The target is a PRELI/MSF1 domain-containing protein from Herpotrichiellaceae.

Target sequence: MKIFSSSYTFDYSWEEVSTNNWRKYCPWNDKASHVLAVDTISRHIDPQTGILRTERLITCQQNAPKWILSILGGDTTSYVYEVSYVDPGSKKVTMCSTNMTWSNLLECRETVVYQPSSSDTKQKTEFKQQAKIVALCGGWQKIRSKIEDASIERFRENAARGREGFEMVLEMSRRVFGEERERLRAGLPVTV

Starting minibinder sequence: MKLIRKYIRLIMEKYKVDVDEEEALEFAMRLYKQFKNLDEYDKAFYGAYTAVNWLFAEKYERRR

This is the structural model for those sequences.
């Protein structure tokens, strides 16, 4: 078993991060080109808490090294199952995902949490990420360990590229809506 | 209601997406009520923004 952990601080409010989360796989985000499709399985808003629960199936391009594909017999396409929770009351996003392909040979589980950063709860968001990677295939311990190490390297690269793409989505949102939001705010005499 | 609907239309126009406006309004109003420590304009915008993008995101395909 190998564990990957990382953290990052976005210079955007939790509200900006949590609401733009649904655009990180938009077709024009070229930093997520390995994501081929996103299919929403279910959506639910808890009537008491307002917690948003979303299940998604994410279809990705496999870019595993040739020697890994030979060992695992892998397809060039992988499927990831994701459950997410957006809690507006506590300002917390939790995303849990697991691989659906190769699940009898390799287990990859990821947890992501977004919360307001303690250094600036109004303007910054803390991102925490952990992935557990376990080779379940038979064979020698050294081979299983090499598969886990290679999987962590790929995960790290995809995670960094994903964060870069999300930064671009966040910047676009500010640029596109900043002026129009202020105009509407100035033109509305009463709150809704 | 009027402010939330205006933001829904703005978001659909700016991103060139088409979702059911009444469904988006229903979700946006539920989200609006749950945001804490925000003024009414931010609650309306972030509620509308989540609703439109959440409804549209189920249709994302990049390539096959």

All structures and binding effects here are computed predictions that experiments would still need to confirm.

The first step is D39E+R62Y, and its predicted effect on affinity is detrimental. Binder D39 forms a salt bridge with target R185, which the longer glutamate fails to keep. Binder R62 hydrogen-bonds to the backbone of target C26, P27, N29, A32 and V35, while tyrosine only rests against target P27, A37 and V38. Either loss could be responsible, and the start remains the parent sequence.

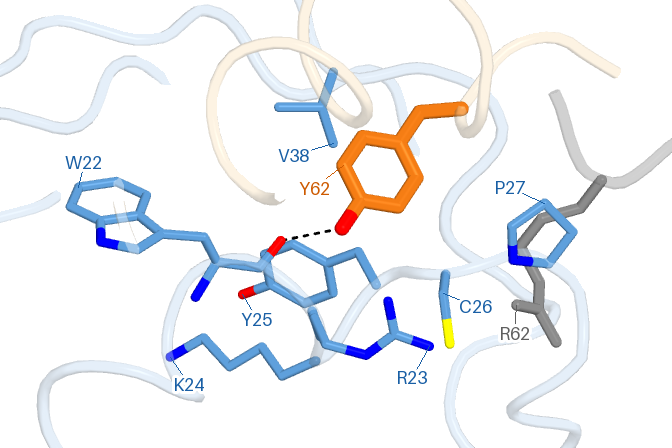
R62Y near target Y25, P27 and V38, with the old binder laid onto the new pose, the old side chain gray, the new one orange and target residues blue. These views use one predicted model apiece and draw its polar contacts as dashes; a bond that most other predictions lack is treated as absent in the text.

Next comes K14R, and the computed verdict is an impaired binder. Lysine lies along target V176, F177 and E180. Arginine keeps the salt bridge to E180 but packs only against F177, suggesting that fit matters here as well as charge.

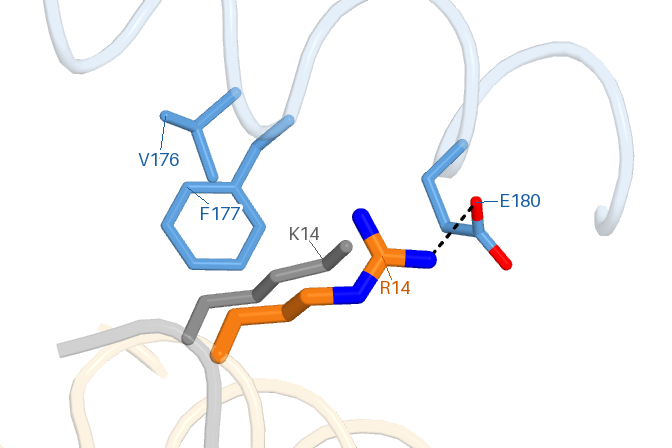
K14R beside target V176, F177 and E180.

With F45Q present, the binder's hold on the target is expected to loosen sharply. F45, in the binder's third helix, sits against target F177 and R181. The variant cannot be placed reliably on the target, so its contacts are unknown, but a polar amide is probably a poor substitute for that hydrophobic ring.

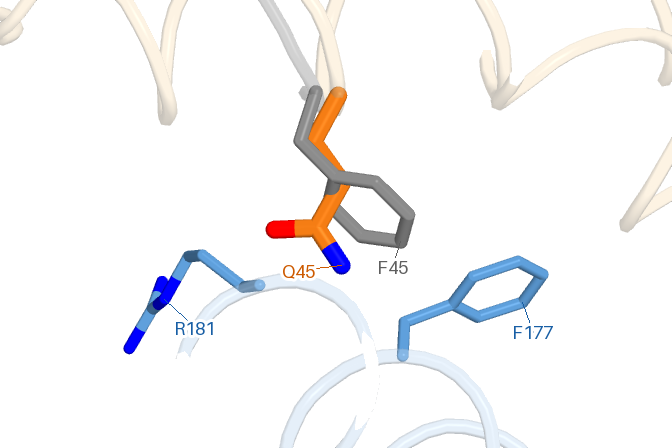
F45Q with target F177 and R181.

Y7L+Y46F likely makes a poorer binder than the parent sequence. In the first helix, Y7 covers target R181 and L184, whereas leucine only grazes L184. In the third, phenylalanine keeps Y46's contacts with target E15, E16 and T19 and adds R181. That makes Y7L the more plausible cause, though neither swap is tested alone.

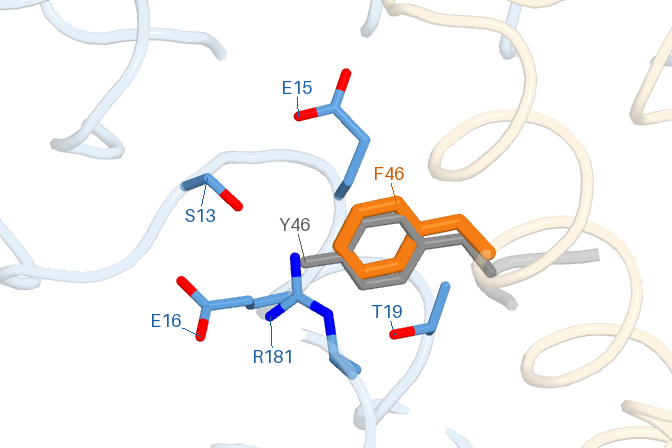
Y46F among target E15, E16, T19 and R181.

Modelled against the target, variant Y15L shows a gain in affinity. This first-helix tyrosine touches target R23, M172 and F177, and leucine keeps R23 and F177. Meanwhile, binder Y49 gains packing against target R23 and S173, so the smaller side chain may let its neighbor settle in. Y15L joins the parent sequence.

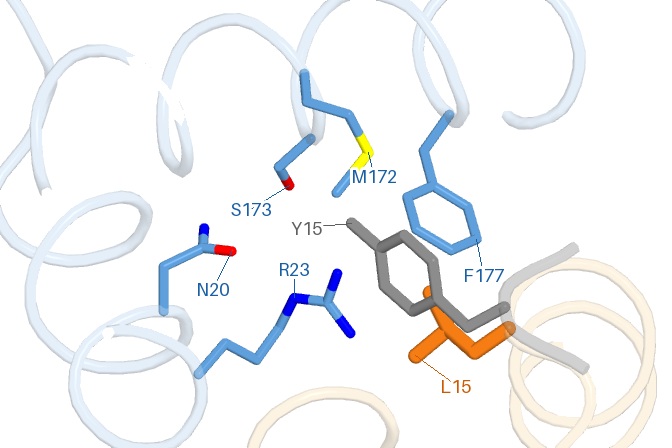
Y15L near target R23, M172 and F177.

Put simply, F27I is predicted to make the binder stick more tightly. The local contact doesn't explain why, since the second-helix phenylalanine leans on target I45 and isoleucine hardly reaches it. The benefit may be indirect: binder L31 now meets target P88, and the third helix gains backbone hydrogen bonds to target T19. F27I is carried forward too.

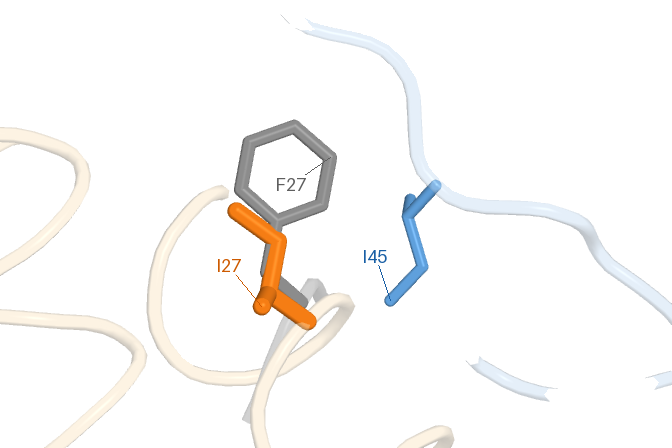
F27I next to target I45.

For Y49S, no real effect on affinity is expected. The third-helix tyrosine packs against target T19, S173 and F177 and hydrogen-bonds to N20, R23 and S173, while serine retains only the T19 contact. The contacts don't explain why so much can go at so little cost. The parent sequence keeps Y49.

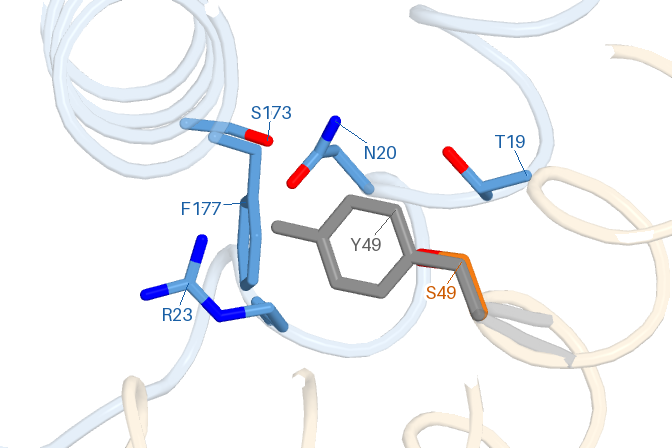
Y49S with target T19, N20, R23, S173 and F177.

K36E likely leaves the binder on par with the parent sequence. This loop residue loses its contact with target G89 but keeps a backbone hydrogen bond to target K91. Such a bond needs no particular side chain, which may be why reversing the charge is tolerated. K36 stays.

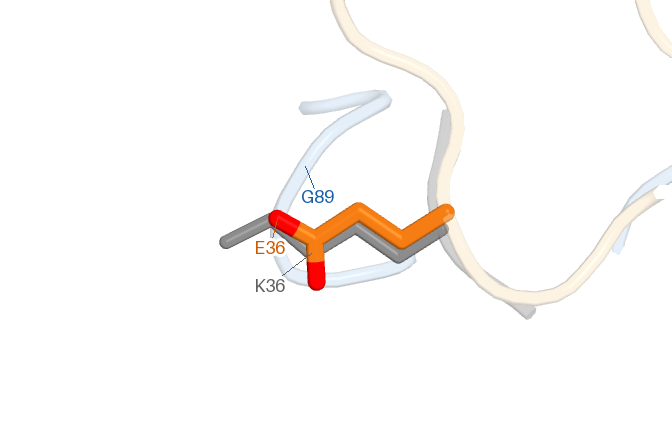
K36E beside target G89.

Variant L55Y comes out with a large loss in computed affinity. Both leucine and tyrosine merely brush target R43 from the third helix, so the direct contact offers no explanation. Elsewhere, binder L31 lets go of target P88, and binder K36 of target G89 and K91. Perhaps the bulkier ring disturbs how the binder's helices sit together.

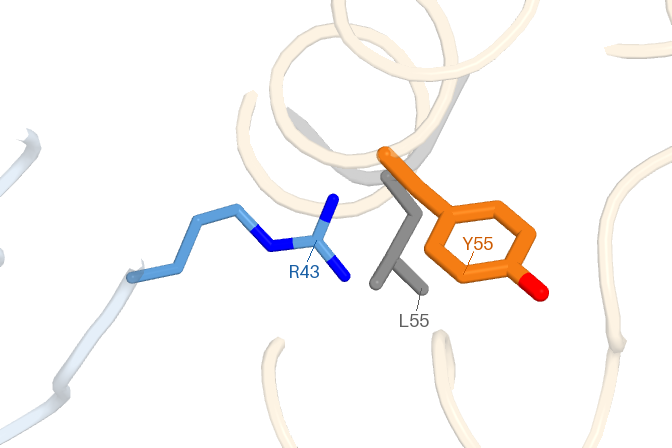
L55Y near target R43.

In short, W54F should leave the binder sticking much as before, according to the prediction. The third-helix tryptophan nestles among target W22, R43, H44, I45 and L52 and hydrogen-bonds to target T54. Phenylalanine gives up I45 and that bond, but keeps the rest and adds a backbone hydrogen bond to R43. A smaller aromatic ring apparently suffices, though the parent sequence retains W54.

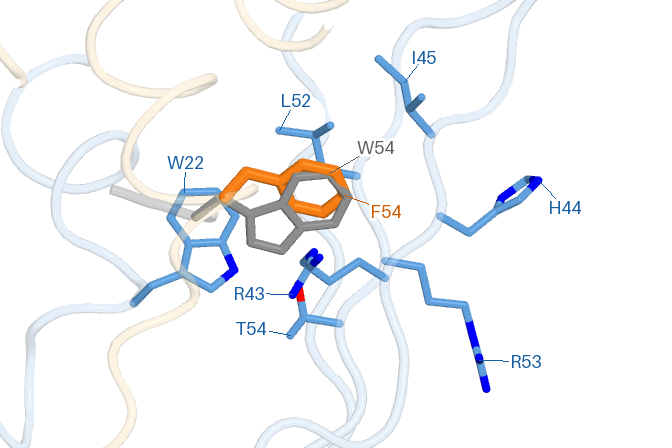
W54F among target W22, R43, H44, I45, L52 and T54.

The expected effect of Y49F on affinity is essentially none. Without the hydroxyl, the side-chain hydrogen bonds to target N20, R23 and S173 disappear, but the ring still touches those residues, along with T19 and F177. As with serine, the bonds seem to add little net benefit. The swap is not kept.

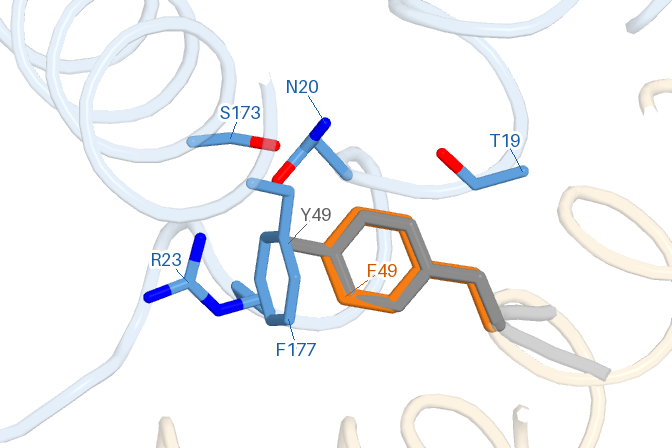
Y49F with target T19, N20, R23, S173 and F177.

For L38A+W54Q, the predicted verdict is a badly impaired binder. Alanine loses the contact that loop residue L38 makes with target E15. Glutamine keeps the hydrogen bond to target T54 and still touches W22 and R43, but leaves H44, I45 and L52. Set beside W54F, this suggests that hydrophobic coverage matters more than the hydrogen bond, although L38A may share the blame.

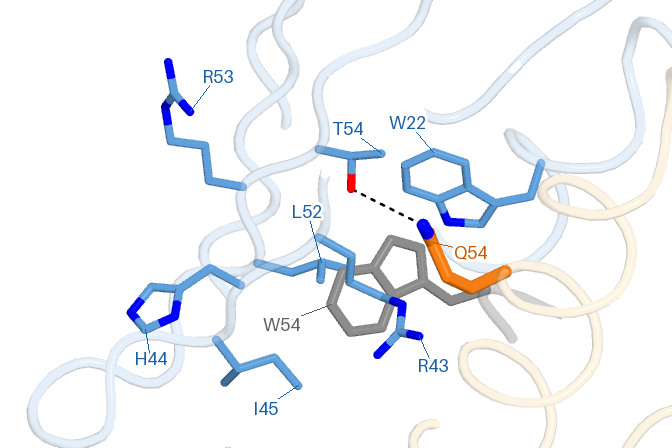
W54Q among target W22, R43, H44, I45, L52 and T54.

Provided R30I+F35Y is present, the binder's modelled hold on the target tightens. In the second helix, isoleucine touches target I45 and P47 just as arginine does, and a nonpolar side chain plausibly suits that nonpolar patch better. In the following loop, tyrosine keeps F35's contact with target P88 and adds target E15. Both swaps enter the parent sequence.

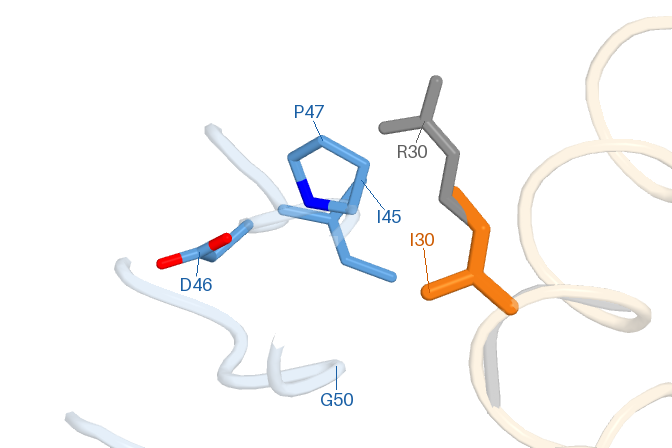
R30I beside target I45, D46, P47 and G50.

With Y60A, the binder is likely level with the parent sequence. At the end of the third helix, tyrosine rests on target R23 and C26, while alanine only skims target Y25 and V38. The ring's packing appears dispensable, but the swap offers no advantage and Y60 stays.

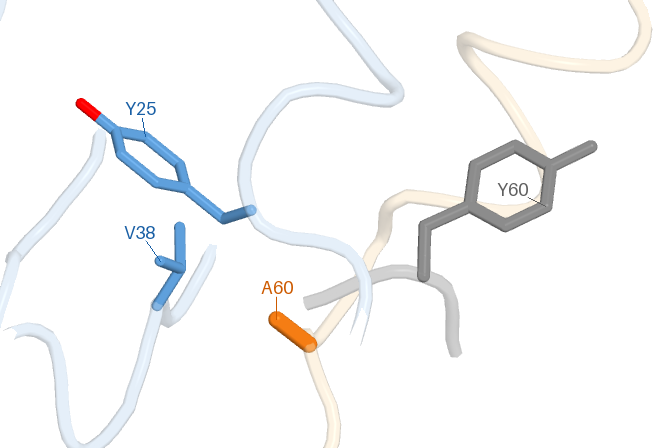
Y60A near target Y25 and V38, with the old binder laid onto the new pose.

Variant Y35F shows no appreciable change in predicted affinity. Restoring phenylalanine drops the contact with target E15 and preserves the one with target P88. Because binder I30 is still present, this separates the earlier pair and points to R30I as the main source of its gain. The parent sequence keeps Y35.

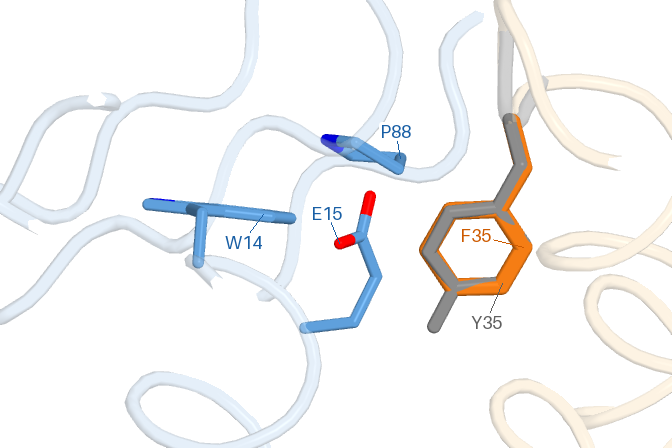
Y35F with target W14, E15 and P88.

Put simply, Y49M+E61F is expected to leave the binder sticking about as before. Methionine retains target T19 and F177 but none of tyrosine's hydrogen bonds. In the binder's tail, E61 touches target V38 and forms a salt bridge with target R56; phenylalanine trades that bridge for broader packing across target Y25, P27 and V35 through V38. The swaps may each be neutral or may offset one another, and neither is kept.

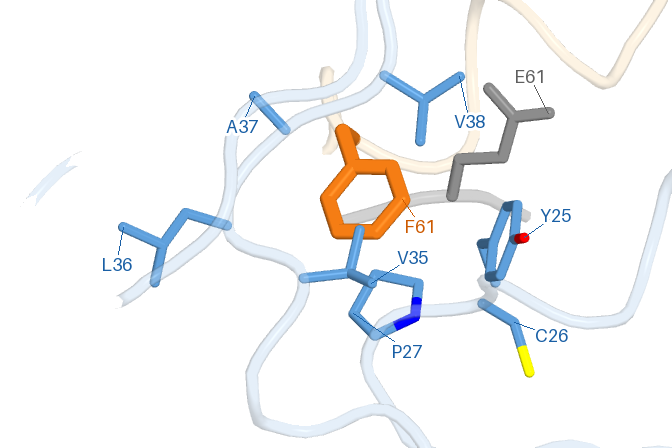
E61F near target Y25, P27 and V35 through V38, with the old binder laid onto the new pose.

The best design of the series carries Y15L+F27I+R30I+F35Y. It is predicted to bind far better than the start, with a confidently modelled interface.

Final sequence: MKLIRKYIRLIMEKLKVDVDEEEALEIAMILYKQYKNLDEYDKAFYGAYTAVNWLFAEKYERRR

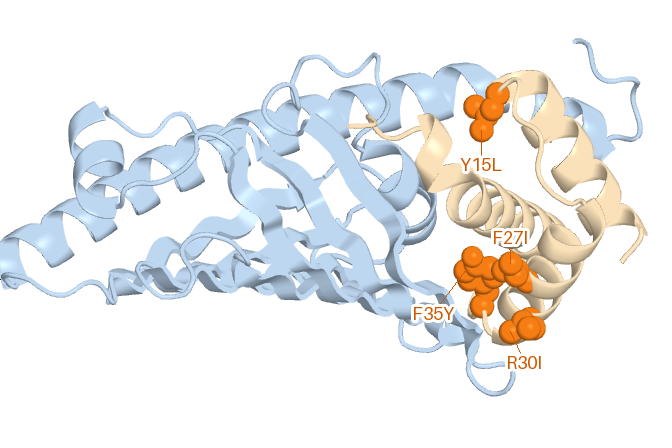
The final complex, with the target pale blue, the binder pale orange and the side chains that differ from the start as orange spheres.

So what does this target want? The predictions favor hydrophobic coverage of two regions. On the target helix bearing F177 and R181, they favor phenylalanine at binder position 45, leucine over tyrosine at 15, and lysine over arginine at 14, opposite target E180. Around target W22, I45 and L52, they favor an aromatic ring at binder position 54, either tryptophan or phenylalanine, with isoleucine at 27 and probably at 30.

Binder positions 35, 36, 49 and 60 look forgiving toward the swaps tried, even though Y49 appears so well connected. Binder Y7, L38, D39 and R62 are sensible to keep, for packing, a salt bridge and bonds to the target backbone, but that evidence comes only from paired swaps. Above all, the predictions argue against a bulky tyrosine at binder position 55 and against replacing the ring with polar glutamine at 45 and, probably, at 54.